# Nanobody mutations at a strand-and-loop site on IF-1

A binder for this site on translation initiation factor IF-1 must cover scattered hydrophobic side chains while accommodating the charged groups, mostly acidic, that lie among them. Every gain, loss and unchanged result described here, like every structure, is a computational estimate rather than a measurement.

Target sequence: MAKEEVLEFPGVVTELLPNATFRVKLENEHEIIAHTAGRMRKNRIRVLAGDKVLVEMTPYDLTKGRITYRFK

Starting nanobody (VHH): QVQLQESGGGLVQPGGSLRLSCAASGFTFSKYIMSWVRQAPEKGLEWVSTIFPSGKYTYYKDSVKGRFTVSRDNAKNTLYLQMNSLKPEDAAQYYCARHGDPTNDGHGEGIDLRGQGTQVTVSS

This is the structural model for those sequences.
């Protein structure tokens, strides 16, 4: 299956922000503001400061990320 | 005057090499994530490569991995793309692109600055 072009980065949530957004420090020196993916919100997966997460971004817009997974 | 100026395009044979340059001015180049994107006739804009501010982290579209190398010289405010083993499918107008500040509380745009591009043509 052809994939859309996306970049995926592990990172750590550093700060909870208003409106279900999160500041995330990625392992590649990049810090971004991310929202949880809709599936995570539907499943009521909470994301807290210090959580390890996977962040998805399009290479066409690296100003916004989508948290798609929370590591245990 | 914030500006990106691409150069180094040209005509090459399949299997050949080119080195593209992008001169940045009017902003603090060393703080920005930079990308190369390209556009062929009748196609949309296609991402090629991204390099993070330190130059240490680089990312490539799958079809160019192993053939293209992105680099930057922050002292010279210049972004580079070394293209080896060029194929007809690589023919396009290549653009240097600056990404907006990702910590701008979600108010930034993605690519917020792009040059006029430089043409790469691969003859059969």
């Amino acid at each position: 299956m052809a994939k859309e072009e996306v970049l995926e980065f592990p990172g750590v949530v550093t700060e909870l922000l208003p409106n279900a957004t999160f500041r995330v420090k990625l392992e590649n020196e990049h810090e971004i503001i991310a929202h949880t993916a809709g599936r995570m919100r539907k499943n009521r997966i909470r994301v807290l400061a210090g959580d390890k997460v996977l962040v998805e971004m399009t290479p066409y817009d690296l100003t916004k990320g989508r948290i798609t997974y929370r590591f245990k | 005057q914030v500006q990106l100026q691409e150069s180094g395009g040209g005509l090459v044979q399949p299997g050949g090499s080119l080195r593209l340059s992008c001169a940045a001015s009017g902003f603090t180049f060393s703080k920005y994530i930079m990308s190369w994107v390209r556009q062929a006739p009748e196609k949309g804009l296609e991402w090629v490569s991204t390099i993070f501010p330190s130059g240490k982290y680089t990312y490539y579209k799958d079809s160019v991995k192993g053939r293209f190398t992105v680099s930057r010289d922050n002292a010279k405010n210049t972004l580079y793309l070394q293209m080896n083993s060029l194929k007809p499918e690589d023919a396009a107008q290549y653009y240097c692109a600056r990404h907006g500040d990702p910590t701008n509380d979600g108010h930034g745009e993605g690519i917020d600055l792009r040059g006029q591009g430089t043409q790469v043509t691969v003859s059969s």

Numbering is sequential along each chain, not by an antibody scheme. Residues belong to the binder unless marked as the target's.

## Trial 1: Pro53 to Lys, Gly106 to Asp, Gly108 to Glu

Introducing Lys53 in CDR2 with Asp106 and Glu108 in CDR3 leaves predicted affinity about level. Position 108 trades a backbone hydrogen bond to target Lys64 for a light touch on target Thr63. Neither Lys53 nor Asp106 finds a steady partner. The starting design is retained.

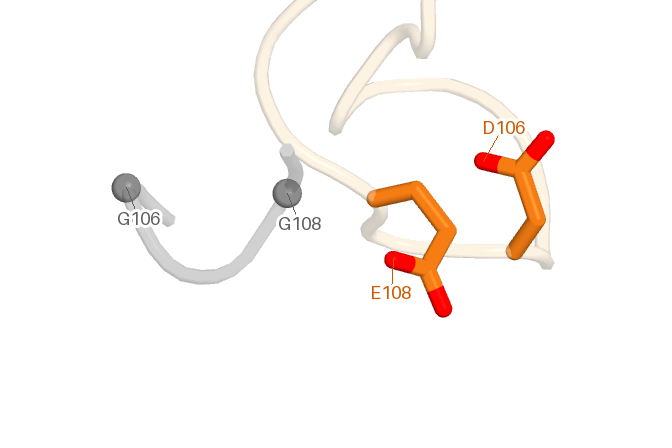
Gly108 to Glu and Gly106 to Asp, old binder overlaid on the new pose, with old side chains gray, new ones orange and no target residue (elsewhere blue) near enough to draw. Throughout, dashed lines are the polar contacts of just the one model drawn; the text counts only contacts that most of the models share.

## Trial 2: Phe52 to Asn

Phe52 to Asn gives a large predicted loss and is dropped. The CDR2 ring lies against target Asn28 and His30, and the variant cannot be placed reliably. A small amide probably cannot replace that broad surface.

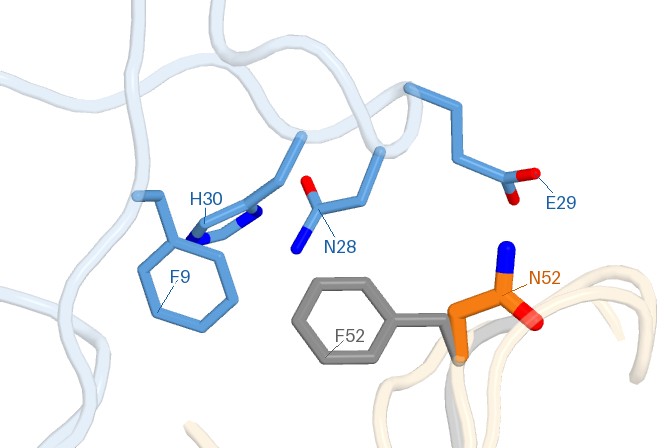
Phe52 to Asn, overlaid on the earlier pose, with target Phe9, Asn28, Glu29 and His30.

## Trial 3: Tyr57 to Leu, Gly110 to Lys

Leu57 with Lys110 is far inferior by the score and is discarded. Tyr57 in CDR2 rests on target Asn28 and Glu29, while Gly110 in CDR3 skims target Tyr60, Asp61 and Thr63. The variant's binding mode is uncertain, and either mutation could be responsible.

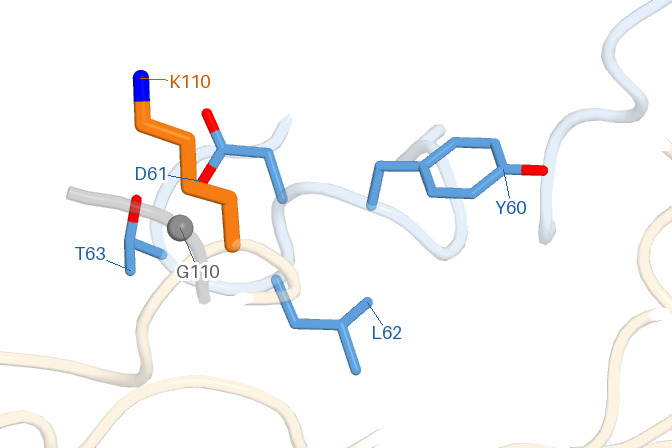
Gly110 to Lys beside target Tyr60, Asp61, Leu62 and Thr63.

## Trial 4: Phe52 to Glu, Tyr59 to Arg

Placing Glu52 and Arg59 in CDR2 is computed to be strongly unfavorable, and neither is kept. Tyr59 originally meets target Phe9 and hydrogen-bonds to target Asn28. No dependable complex emerges, plausibly because charges replace two aromatic packing surfaces.

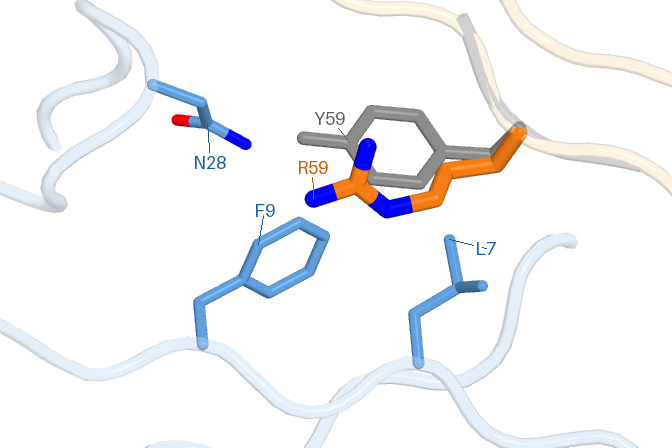
Tyr59 to Arg, overlaid on the earlier pose, with target Leu7, Phe9 and Asn28.

## Trial 5: Ile33 to Val, Pro102 to Ile

Val33 with Ile102 is about neutral by the score and is not adopted. In CDR1, the shorter valine loosens contact with target His30 and Leu62. In CDR3, position 102 shifts from target His30 to Glu31, keeping target Ile32 and Thr63. The effects may cancel.

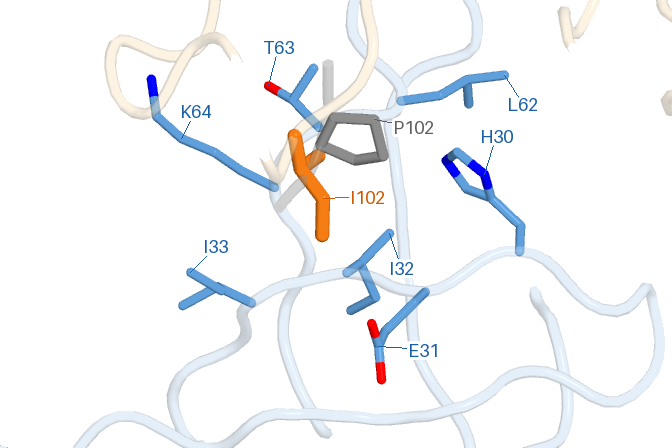
Pro102 to Ile near target His30, Glu31, Ile32 and Thr63.

## Trial 6: Ile33 to Pro, Asp101 to Thr, Thr103 to Tyr

Pro33, Thr101 and Tyr103 together bring a predicted gain, becoming the best design so far. Pro33 keeps target His30 but releases target Leu62, which Phe52 picks up. In CDR3, Thr101 and Tyr103 only graze the target, while Asn104 gains a hydrogen bond to target Arg23. The benefit may come from repositioned neighbors, and no single mutation can be credited.

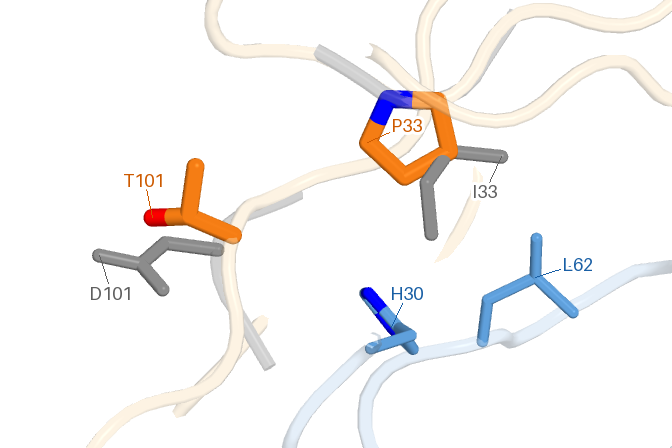
Ile33 to Pro and Asp101 to Thr, with target His30 and Leu62.

## Trial 7: Gly108 to Leu

With Gly108 to Leu, predicted affinity is much lower, so glycine stays. Its backbone hydrogen-bonds to target Lys64, whereas the variant has no reliable placement. Bulk alone is a doubtful explanation, since trial 1 tolerates glutamate here.

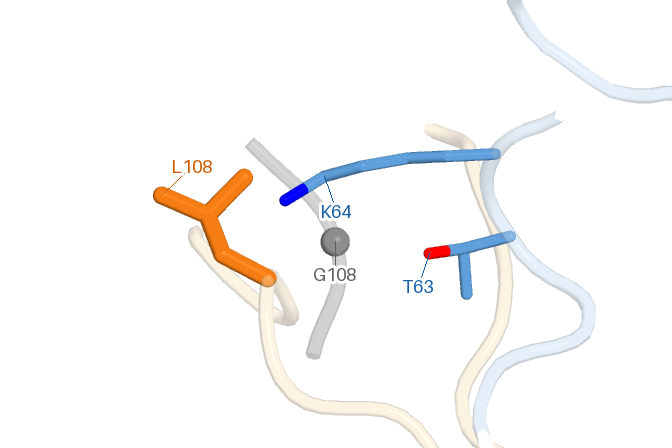
Gly108 to Leu beside target Thr63 and Lys64.

## Trial 8: Phe52 to Leu

Phe52 to Leu is computed to be highly unfavorable and is rejected. The ring now spans target Asn28, His30 and Leu62, and with leucine the complex is poorly defined. Hydrophobicity without the flat aromatic shape appears insufficient.

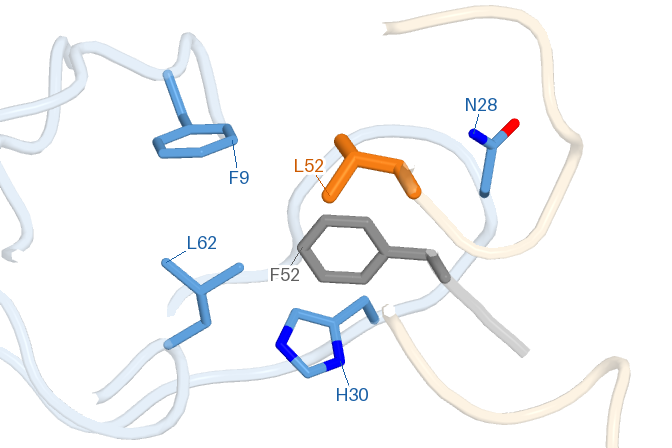
Phe52 to Leu among target Phe9, Asn28, His30 and Leu62.

## Trial 9: Pro102 to Ile, Asn104 to Asp

Ile102 paired with Asp104 is superior by the score, and both carry forward. Isoleucine keeps proline's contacts with target Ile32 and Thr63 and adds target Glu31 and Ile33. Tyr103 now lies against target Glu31 and hydrogen-bonds to it. Wider coverage of this strand may outweigh position 104's lost hydrogen bond to target Arg23, though neither mutation is tested alone.

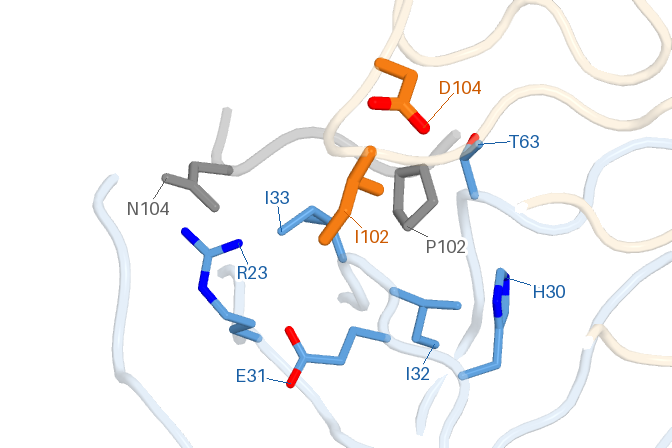
Pro102 to Ile and Asn104 to Asp, with target Arg23, Glu31, Ile32 and Ile33.

## Trial 10: Phe52 to Arg

Phe52 to Arg causes a steep predicted loss and is set aside. No convincing arrangement replaces the ring's packing against target Asn28, His30 and Leu62. A flexible cation probably suits this partly nonpolar patch poorly.

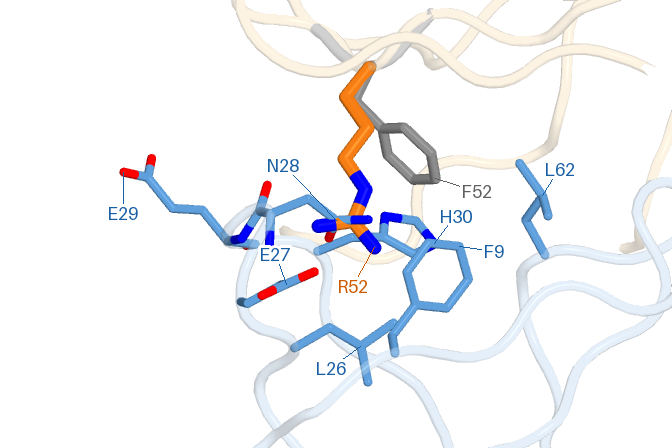
Phe52 to Arg, overlaid on the earlier pose, near target Asn28, His30 and Leu62.

## Trial 11: Gly106 to Pro

Gly106 to Pro is computed to be favorable and joins the best design so far. Neither residue steadily touches the target, so contacts do not explain the result. Proline restricts backbone rotation and may stabilize a useful CDR3 shape.

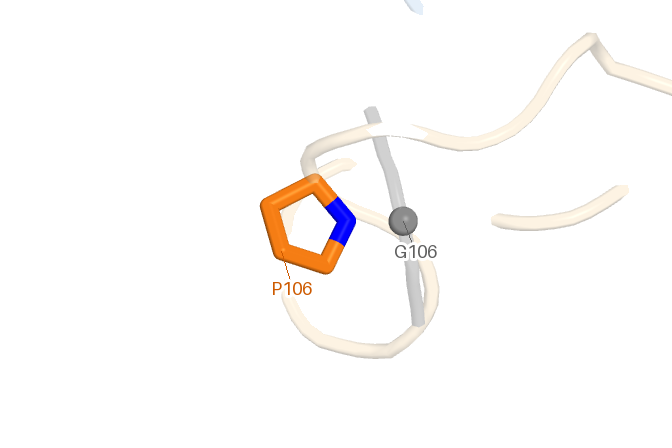
Gly106 to Pro, with no target residue near enough to draw.

## Trial 12: Gly100 to Ala, His107 to Pro

With Ala100 and Pro107 in CDR3, predicted affinity is higher, and both are kept. Ala100 only brushes target Leu62 and Thr63, and position 107 still lacks a steady partner. Elsewhere, Tyr57 regains packing against target Glu29, His99 reaches target Tyr60, and Glu109 forms a salt bridge with target Lys64. A stiffer loop may seat the binder better.

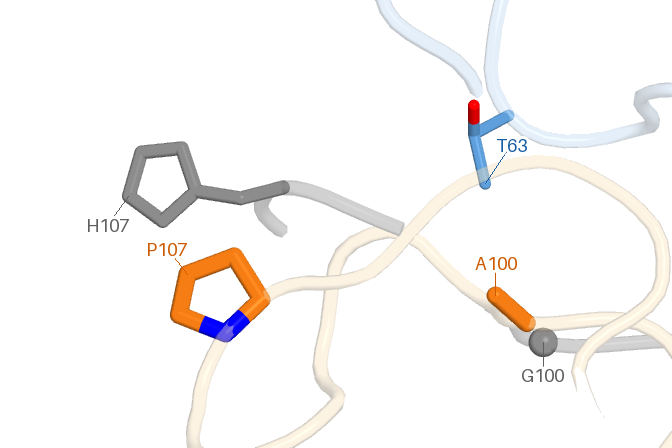
Gly100 to Ala and His107 to Pro, with target Thr63.

## Trial 13: Lys56 to Arg, His99 to Ile

Arg56 with Ile99 is markedly inferior by the score and is dropped. In CDR3, Ile99 holds target Leu62 but loses target Tyr60, whose ring may prefer histidine's flat side chain. Pro33, by now resting on target Leu62, loses that contact, and position 56 in CDR2 gives up a faint one with target Glu29.

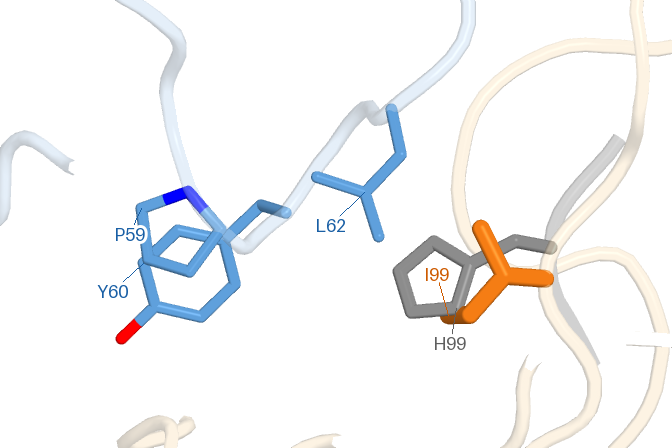
His99 to Ile beside target Pro59, Tyr60 and Leu62.

## Trial 14: Pro33 to Val, Gly108 to Glu

Combining Val33 and Glu108 produces a large predicted loss, and neither is retained. Valine contacts target His30 as well as Leu62, but Phe52 loses the latter, which may be the cost. Glu108, like glycine at this stage, merely grazes target Thr63.

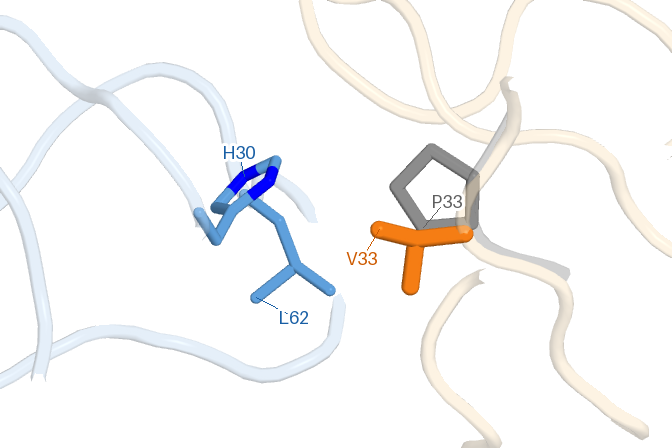
Pro33 to Val with target His30 and Leu62.

## Trial 15: Pro33 to Val, Thr101 to Asp, Gly108 to Glu

The set of Val33, Asp101 and Glu108 is computed to be unfavorable and is discarded. The mutated positions keep their contacts, but Phe52 again loses target Leu62, and Tyr57 loses target Glu29. New packing of Glu109 against target Lys64 may soften the loss relative to trial 14.

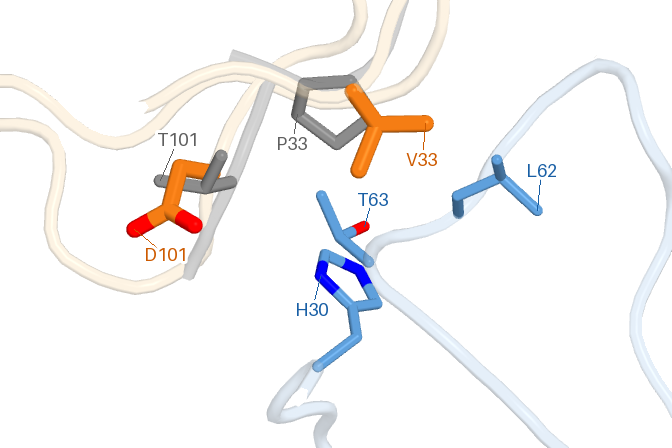
Pro33 to Val and Thr101 to Asp, with target His30, Leu62 and Thr63.

## Trial 16: Thr101 to Asp, Ile102 to Asp

With aspartate at both 101 and 102, predicted affinity is far lower, and the pair is rejected. Position 102 loses target Glu31, Ile32 and Ile33, Pro33 loses target Leu62, and His99 loses target Tyr60. Carboxylates are costly to desolvate and probably fit poorly against this hydrophobic and acidic strand.

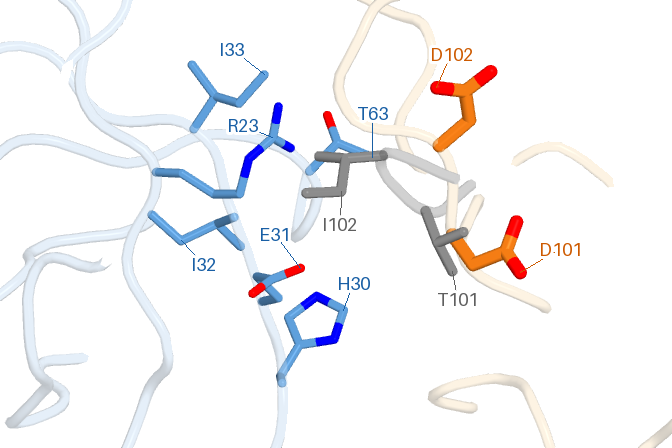
Ile102 to Asp and Thr101 to Asp, near target Glu31, Ile32, Ile33 and Thr63.

## Trial 17: Ala100 to Gly, Ile102 to Asp, Gly110 to Pro

The variant carrying Gly100, Asp102 and Pro110 is far inferior by the score and goes no further. Asp102 retains only target Ile32. Pro110, lacking an amide hydrogen, contacts target Asp61 without glycine's backbone hydrogen bond, and His99 loses target Tyr60. Separating two pairs of like charges apparently cannot compensate.

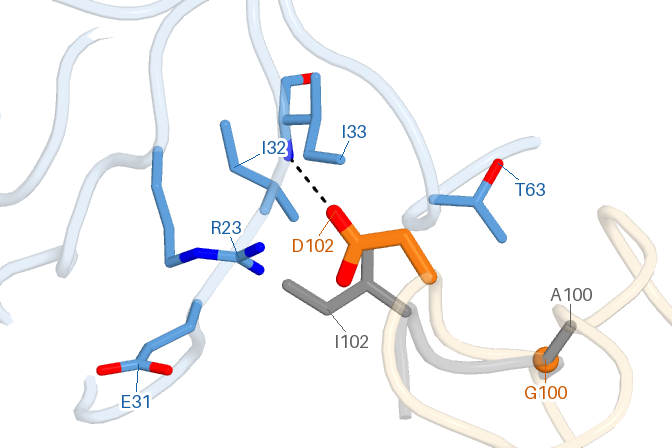
Ile102 to Asp and Ala100 to Gly, near target Glu31, Ile32, Ile33 and Thr63.

## Trial 18: Tyr103 to Ile, Gly110 to Tyr

Ile103 with Tyr110 yields a large predicted loss and is not adopted. The new side chains rest against target Glu31 and Asp61, respectively, but both former hydrogen bonds disappear. Glu109 also loses its salt bridge, and His99 loses target Tyr60. Packing alone seems a poor substitute at these acidic residues.

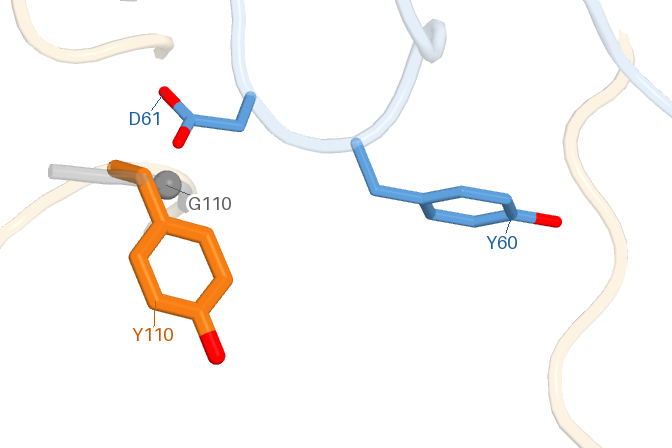
Gly110 to Tyr beside target Tyr60 and Asp61.

## What the predictions favor at this site

The overall best design comes from trial 12 and carries Pro33, Ala100, Thr101, Ile102, Tyr103, Asp104, Pro106 and Pro107. It is far superior to the start by the score, and its interface is confidently modelled.

Final sequence: QVQLQESGGGLVQPGGSLRLSCAASGFTFSKYPMSWVRQAPEKGLEWVSTIFPSGKYTYYKDSVKGRFTVSRDNAKNTLYLQMNSLKPEDAAQYYCARHATIYDDPPGEGIDLRGQGTQVTVSS

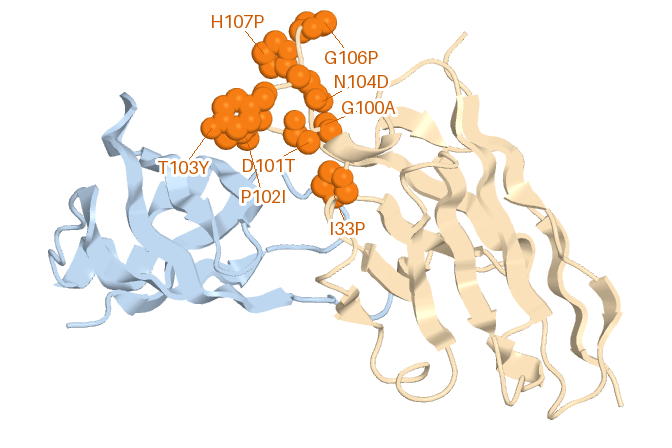
The final complex, target pale blue and binder pale orange, with side chains that differ from the start as orange spheres.

The predictions favor an aromatic CDR2 face. The clearest case is Phe52, against target Asn28, His30 and Leu62, where every replacement tried is strongly unfavorable. Tyr57 and Tyr59 extend this face to target Glu29 and Phe9. Framework Trp47 covers target Leu7, Pro59 and Tyr60, and Lys61 pairs with target Glu5, although neither position is varied.

Pro33 and His99 also meet target Leu62, and hydrophobic Ile102 lies along the neighboring target strand. The target's charges take polar partners: Tyr103 for target Glu31, Glu109 for target Lys64, and the Gly110 backbone for target Asp61. Loop restraint also appears useful, though only Pro106 is shown to help on its own.

The predictions argue against replacing Phe52 or placing leucine at 108. Less directly, because the mutations come in combination, they disfavor aspartate at 102, Val33 with Glu108, larger residues at 110, and removing the rings at 57, 59, 99 or 103.